The target was a putative 3-methyladenine DNA glycosylase.

Target sequence: MPDPLPRAFYTRSALEVAPDLLGNILVRELDGHRLAGRIVEVEAYLGGEDAASHAFRGPTPRNRSMFGPPGHAYVYLIYGVHHCLNIVTGPEGDGQAVLIRALEPLEGVELMRANRREAPDRQLTNGPGKLCQALAIDRRLDGHDLCLGETLWLEPGPQPGEPICAGPRVGVRGDDLALNRAWRFYLKGHPDVSPAPQNRLPCTLTRPTPNETSHD

Starting nanobody, numbered sequentially along the chain: QVQLQESGGGLVQAGGSLRLSCTTSGRTIKIVVGSWFRQAPGEEREFVGAILWSRGRTDYADSVKGRFTISRDNAKNTFYLQMNSLKTEDTAVYYCAALGIEDRPGGKGADYWGQGTQVTVSS

A model of the two together, with the target as the first chain:
Amino acid sequence: MPDPLPRAFYTRSALEVAPDLLGNILVRELDGHRLAGRIVEVEAYLGGEDAASHAFRGPTPRNRSMFGPPGHAYVYLIYGVHHCLNIVTGPEGDGQAVLIRALEPLEGVELMRANRREAPDRQLTNGPGKLCQALAIDRRLDGHDLCLGETLWLEPGPQPGEPICAGPRVGVRGDDLALNRAWRFYLKGHPDVSPAPQNRLPCTLTRPTPNETSHD
Amino acid sequence: QVQLQESGGGLVQAGGSLRLSCTTSGRTIKIVVGSWFRQAPGEEREFVGAILWSRGRTDYADSVKGRFTISRDNAKNTFYLQMNSLKTEDTAVYYCAALGIEDRPGGKGADYWGQGTQVTVSS
């Protein structure tokens, strides 16, 4: 029985949606099979004000779905080999989205292993490209309506017991603000969070300002 | 322009309590995360604790866990640090910080910081 998150969940800013996604369930229905994973790591992207965002310079043919209505998928191919799944948020036209970076596998794990060519279980969904491969998510789902409860959607999950951390986004390019903003949210210590040096930083819900001795 | 302002600092004897408040001034923001940091003279700023606004979930540094509590009042757009069983080691300037979004159409996200309030714990 599909139980999709409602459109209203997604109409909020990417910064509000991103931490609230942790613990919720990403569901892929494929050939009558249910594949599901719990979201353990996300990143927020705020469109035209965010130099790290695909939306920073406005719409292109590649990123058109990002400017569509909230509660739709934006799926793109990077480096010719990896898909990334983004959840469009905020008002239509703003270009805000949340990147799903990692999952804890829950259901359909045998299919995930097959799709991942029998990678170890800890490597099935612990990265944005890996989870798309495991769940068979590709460009055909670009623009898909996540509120329909078919093919690809999100469902409510229990609140996570792990501490929630915020920190810099992984592998982003842009100006100093984009590089340093604490818009990556993840479950501290969870084995399925993607490997990153930033995971060793103290767990905080906002990043401390280095050397805060300036005169304002 | 948005600014955060701490209040409630001061001098207190060891074993005592203080409550700090963090309020916003200027443009209204939606707080996503409210956080407390502190800095003693000659030391780096350290995380004290934080609250995730939507669910009220809190997290604390080990050094203050069990003694300090963070809460929020959504109607006042304010969050608090209740400090109990204070020790001389808690003496520091305390800063509030927030990850927030301007509360208007097309509102932008940013990190906001207060100016700090002195807490001095005497023996």

Every statement about binding here rests on the computed assessment of predicted structures, with nothing measured.

The first step made the substitution S54N in the binder's CDR2, where serine hydrogen-bonded to target D20. For this variant, predicted affinity held about steady, and the starting sequence remained the working design. Asparagine kept the bond to D20, suggesting that either small polar side chain could serve. Nearby, binder R55 gained a hydrogen bond to the backbone of target L22, while binder R57 lost its contact with target I164.

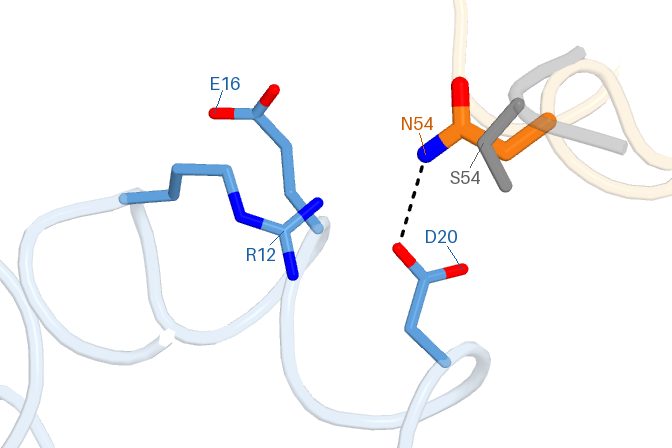
S54N near target R12, E16 and D20, with the old side chain gray, the new one orange and target residues blue. Throughout, dashed lines are the polar contacts of just the one model drawn; the discussion ignores those that don't recur across predictions.

Next came I101Y+D103G in CDR3. Binder I101 lay against target L15 and E16, while D103 had no lasting target contact. Following these substitutions, the binder was predicted to bind more tightly, and it became the working design. Y101 rested on target S13 and E16 and hydrogen-bonded to E16, which isoleucine's side chain cannot do. Binder P105 also settled against target R12 and S13, its backbone bonding to target Q96. Glycine may have let the loop adjust, but neither substitution was tested alone.

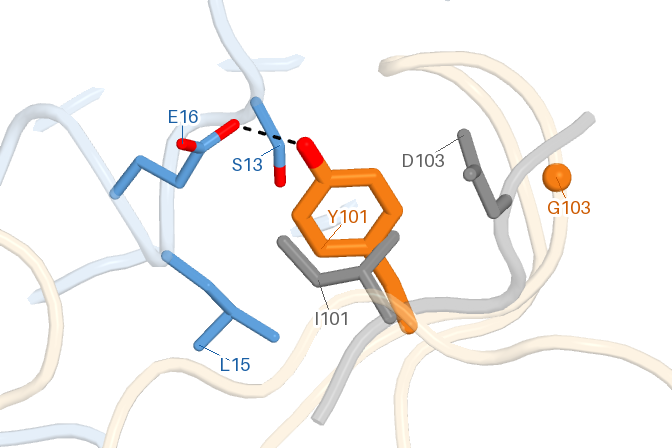
I101Y+D103G with target S13, L15 and E16.

V33N+S54N paired a change in CDR1, where valine touched target L205, with a change to the serine bonded to target D20. It amounted to a large downgrade in predicted binding. No reliable bound arrangement emerged, so new contacts could not be read. Since S54N had been neutral earlier, suspicion fell on V33N.

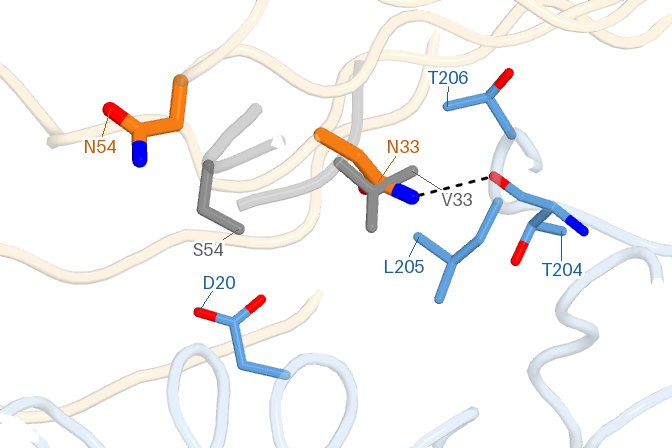
V33N+S54N with target D20, T204, L205 and T206.

S35Y replaced a CDR1 serine that hydrogen-bonded to target T206. Modelled binding deteriorated sharply against the working design. Tyrosine leaned on target L205 without keeping that bond, and binder V33 lost its own contact with L205, although binder W113 gained one with target N211. The large ring probably crowded a closely fitted patch.

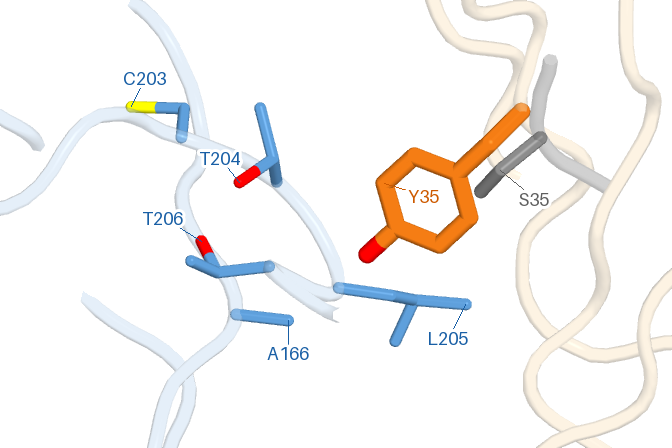
S35Y beside target A166 and C203 through T206.

R55K+L99F altered two binder loops. In CDR2, R55 made a salt bridge and a hydrogen bond with target D20 and touched target Q159; in CDR3, L99 lay against target F185. The prediction was severe impairment, and the binder could not be placed with confidence. Lysine offers fewer hydrogen-bonding options than arginine and phenylalanine is bulkier than leucine, so either could have been responsible.

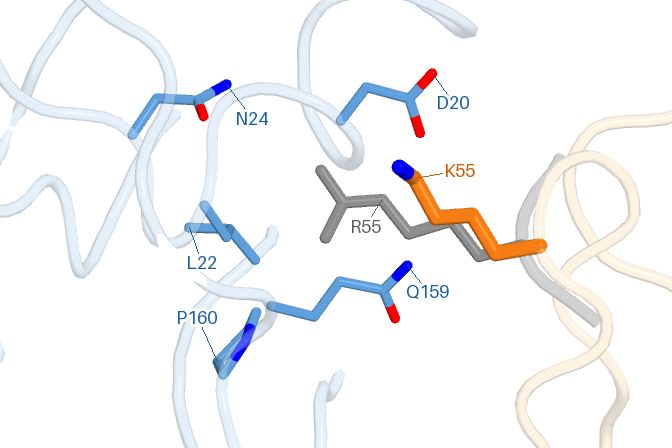
R55K laid onto the earlier design's pose, near target D20, L22 and Q159.

V33N was then tried alone, changing the valine next to target L205. For this binder, computed association was strongly disfavored relative to the working design, with no dependable model of the complex. This substitution was thus enough to account for the V33N+S54N result, probably because a polar amide is a poor partner for leucine.

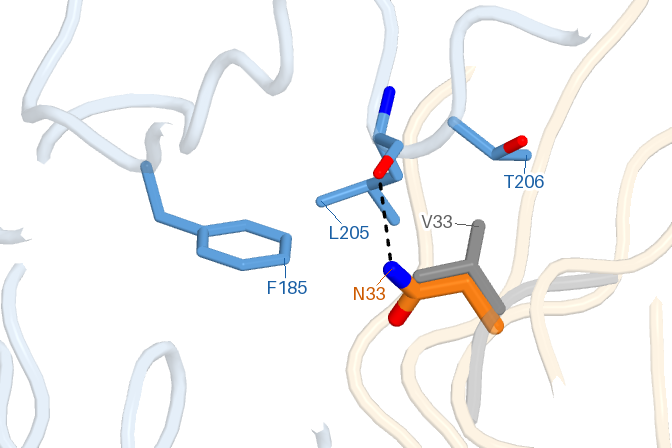
V33N with target F185, L205 and T206.

G109Y put a ring on a CDR3 glycine whose backbone hydrogen-bonded to target R181. For this variant, predicted affinity declined steeply. Its position on the target was uncertain, but the loop may have needed glycine's small size or unusual backbone freedom.

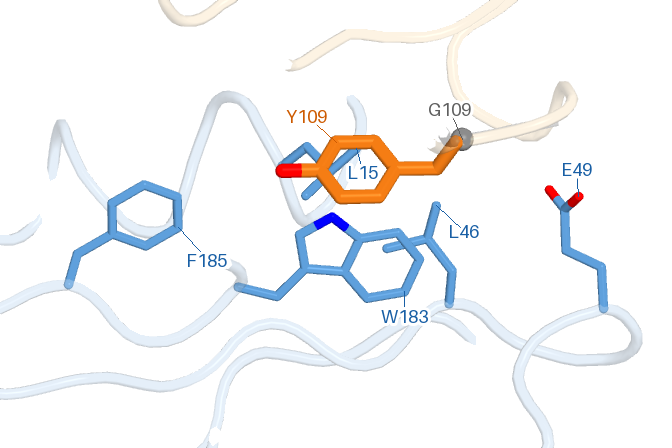
G109Y laid onto the earlier design's pose, near target L46, E49 and W183.

V32R changed a CDR1 valine nestled against target L15 and E16. Following it, the binder was expected to bind far less tightly, and no trustworthy complex was obtained. Although E16 offered an opposite charge, arginine was probably too long and polar for the space beside L15.

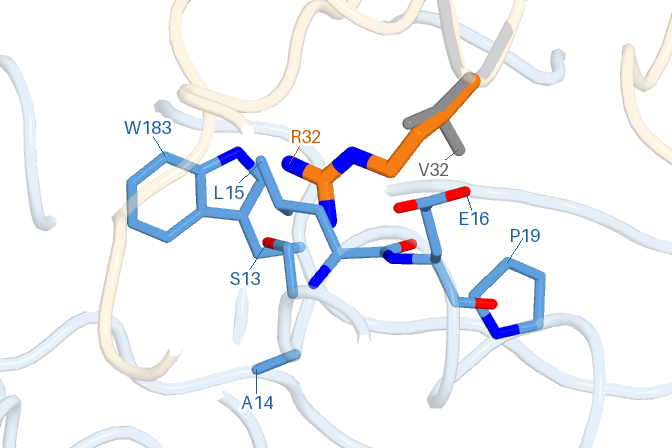
V32R laid onto the earlier design's pose, near target L15, E16 and P19.

K30N+A50W replaced the CDR1 lysine that formed a salt bridge with target E16 and the CDR2 alanine that touched target L205. The pair was a major downgrade to modelled binding and left the binder's placement unresolved. Lost charge pairing, crowding by tryptophan, or both could explain it.

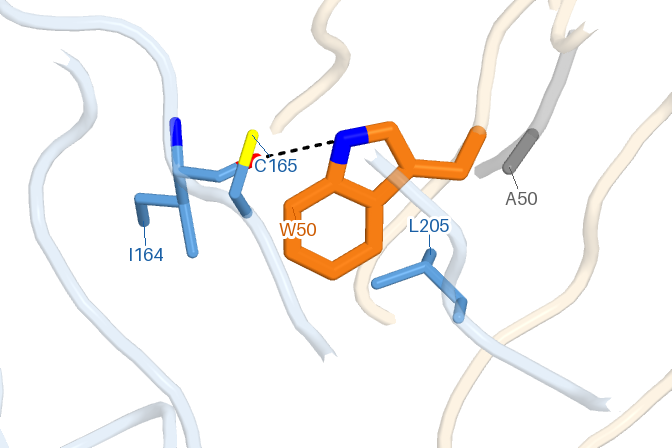
A50W with target I164, C165 and L205.

G107H changed a CDR3 glycine that only grazed target L46, E49 and Q96. Predicted binding deteriorated compared with the working design. Histidine merely brushed E49, and neighbouring binder K108 lost its contact with that residue. The added side chain seemed to disturb the loop while supplying little in return.

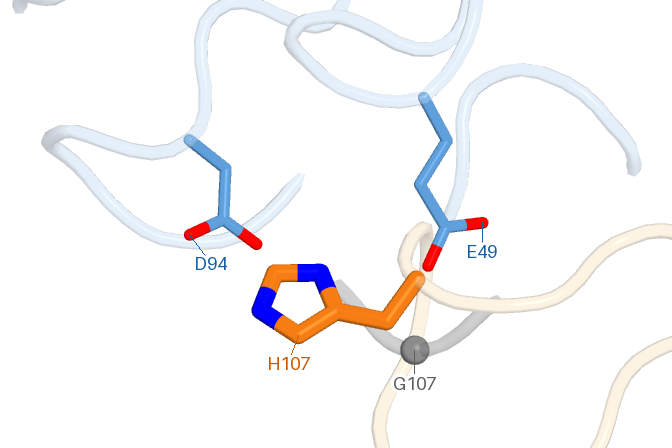
G107H with target E49 and D94.

S54H+Y101N replaced the binder serine bonded to target D20 and the tyrosine that engaged target S13 and E16. The modelling pointed to heavy impairment, without a credible bound structure. Asparagine probably could not match tyrosine's reach and surface, though histidine may also have fitted poorly.

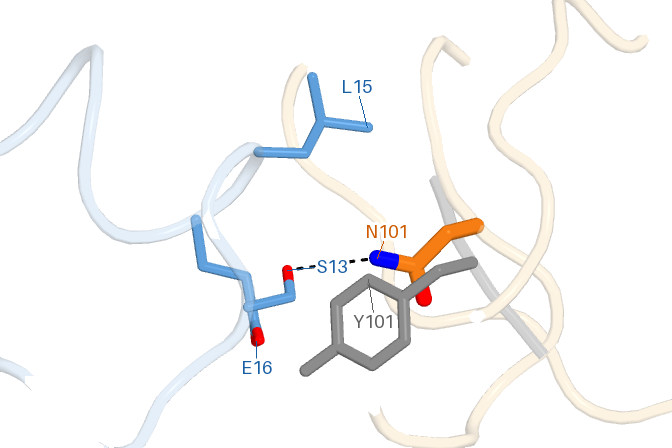
Y101N with target S13, L15 and E16.

L99Y changed only the CDR3 leucine resting on target F185. For the binder carrying it, predicted association was greatly disfavored, and no clear binding geometry emerged. Together with the earlier variant containing L99F, this suggested that the site suited a branched aliphatic side chain better than an aromatic ring.

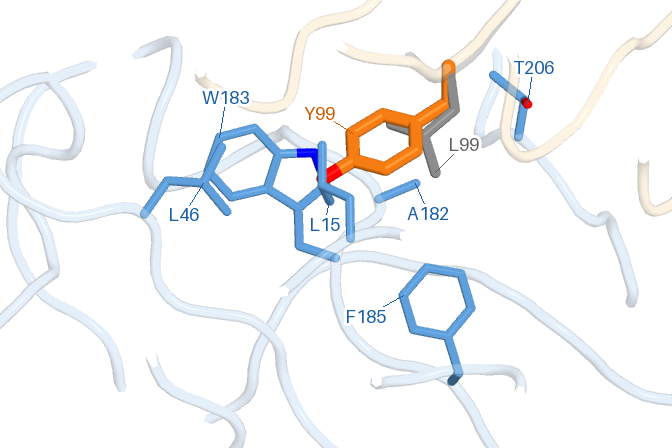
L99Y laid onto the earlier design's pose, near target L15, W183 and F185.

P105A+G109Y changed two CDR3 residues. P105 touched target R12, S13 and P91 and bonded through its backbone to target Q96, while the G109 backbone bonded to target R181. Computed affinity for this variant fell greatly, and its contacts could not be assigned. G109Y had done similar harm alone, so the effect of P105A remained unknown.

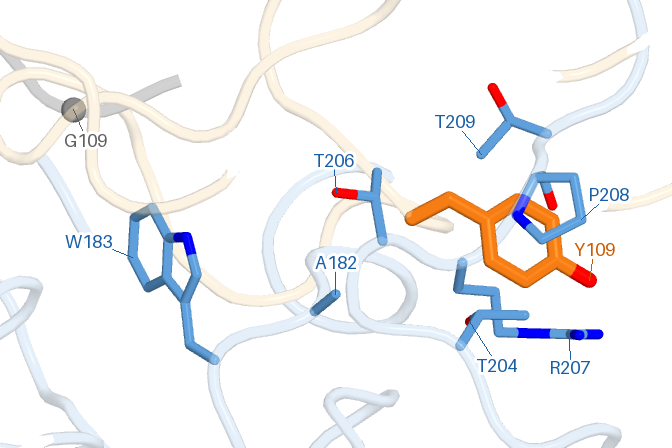
G109Y laid onto the earlier design's pose, with target W183, T206 and P208.

G109N tried a smaller, polar side chain at the same glycine bonded to target R181. Following this substitution, the binder was predicted to hold the target much less tightly. Asparagine touched target L46, but the R181 bond disappeared, as did the contact between binder K108 and target E49. Even a modest side chain apparently shifted the loop.

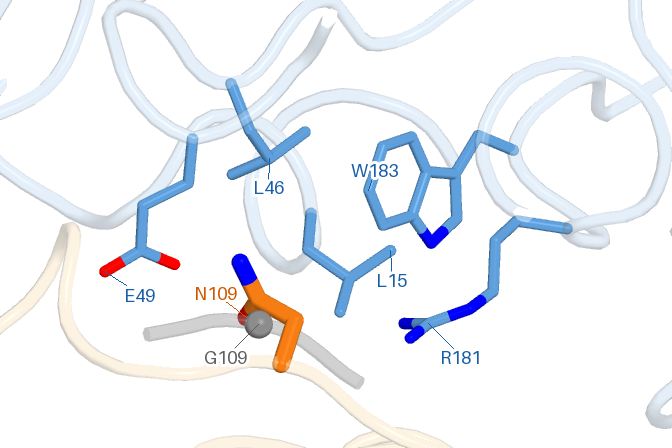
G109N with target L46, E49 and R181.

R57S+P105L replaced the CDR2 arginine that bonded to the backbone of target P160 and E162 and touched I164, along with the CDR3 proline beside target R12, S13 and P91. This was a downgrade to predicted binding. S57 scarcely reached target Q159. L105 kept the backbone bond to target Q96 and touched target T11, R12 and P91, but no longer S13. Binder R55 gained a bond to the target L22 backbone. The cost could have come from arginine's lost contacts or proline's lost rigidity.

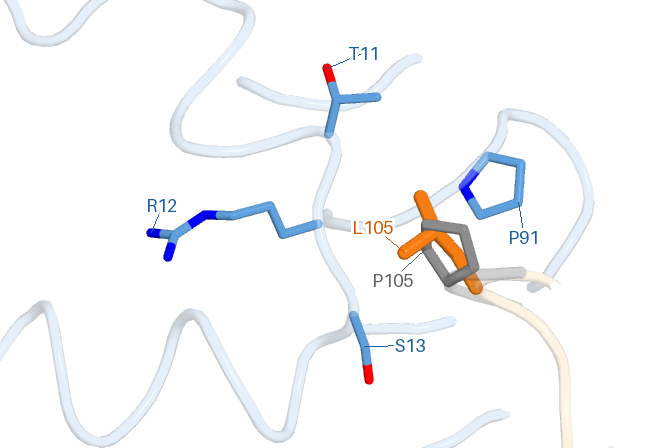
P105L with target T11, R12, S13 and P91.

G107K+G109D put charges on two CDR3 glycines, the first skimming target L46, E49 and Q96 and the second bonded to target R181. Modelled binding deteriorated drastically, with no settled placement on the target. The result fitted the earlier losses at both glycines, though their shares could not be separated.

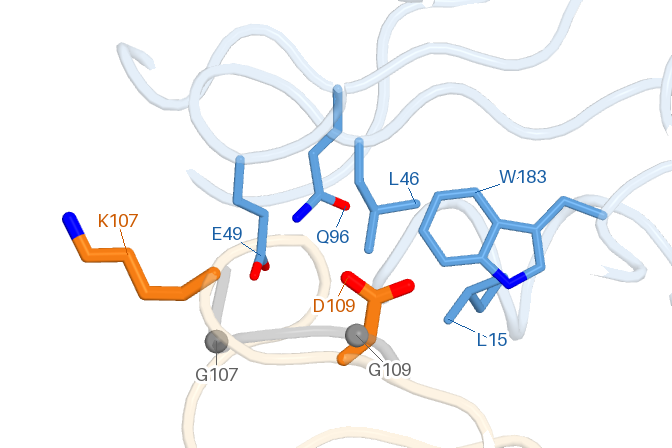
G107K+G109D laid onto the earlier design's pose, near target L46, E49 and Q96.

R57N changed only the CDR2 arginine that reached target P160, E162 and I164. The prediction was an improvement, and this variant became the working design. Asparagine traded those contacts for a hydrogen bond to target Q159. Binder R55 and D59 gained bonds to the backbone of target L22 and L205, respectively, and binder V33 met target T206, while binder S35 lost its bond to T206. The shorter amide may have allowed closer seating while still reaching Q159, which serine had hardly done. The L22 bond alone was an unlikely explanation, having also appeared in variants that did not improve.

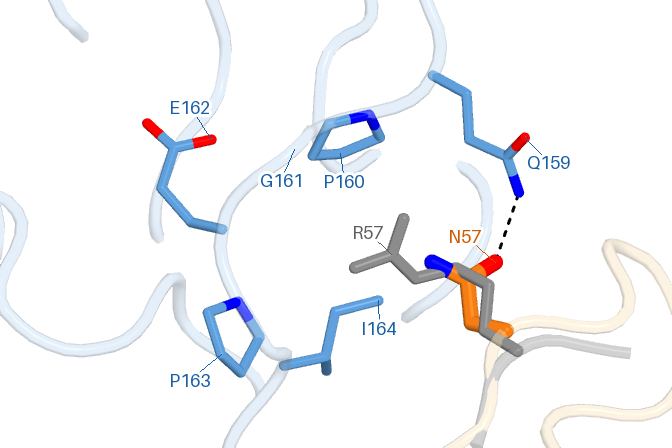
R57N beside target Q159 through I164.

The best design overall carried I101Y+D103G+R57N. Its predicted binding was far better than that of the starting nanobody, and its interface was modelled with moderate confidence.

Final sequence: QVQLQESGGGLVQAGGSLRLSCTTSGRTIKIVVGSWFRQAPGEEREFVGAILWSRGNTDYADSVKGRFTISRDNAKNTFYLQMNSLKTEDTAVYYCAALGYEGRPGGKGADYWGQGTQVTVSS

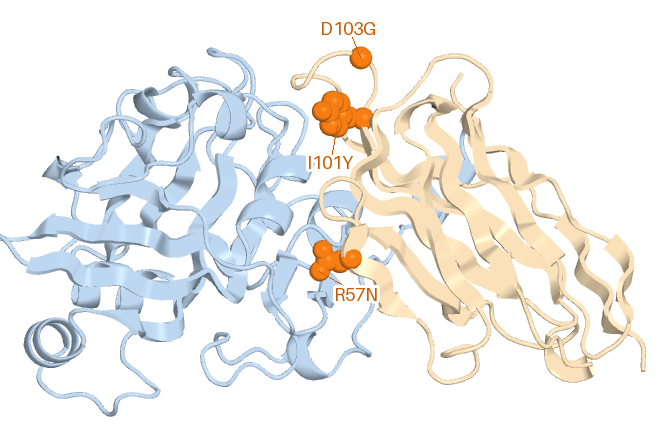
The whole final complex, with the target pale blue, the binder pale orange and the side chains changed by I101Y+D103G+R57N as orange spheres.

Against this target, the predictions favored compact hydrophobic side chains on the binder: V32 and L99 against target L15, and V33, A50 and L52 around target L205. In CDR2 they favored hydrogen-bonding partners for target D20 and Q159, with serine or asparagine at 54, arginine retained at 55 and asparagine at 57. In CDR3 they favored Y101 together with G103, which placed the tyrosine on target S13 and E16 and binder P105 beside target R12. Binder F37, A97, D111 and W113 covered target P208 in the final model, although no step tested them.

The predictions argued against a polar amide at binder position 33, a long charged side chain at 32, and aromatic bulk at 35 or 99. They also favored keeping glycine at 107 and 109, since every variant that added a side chain at either position was predicted to bind worse.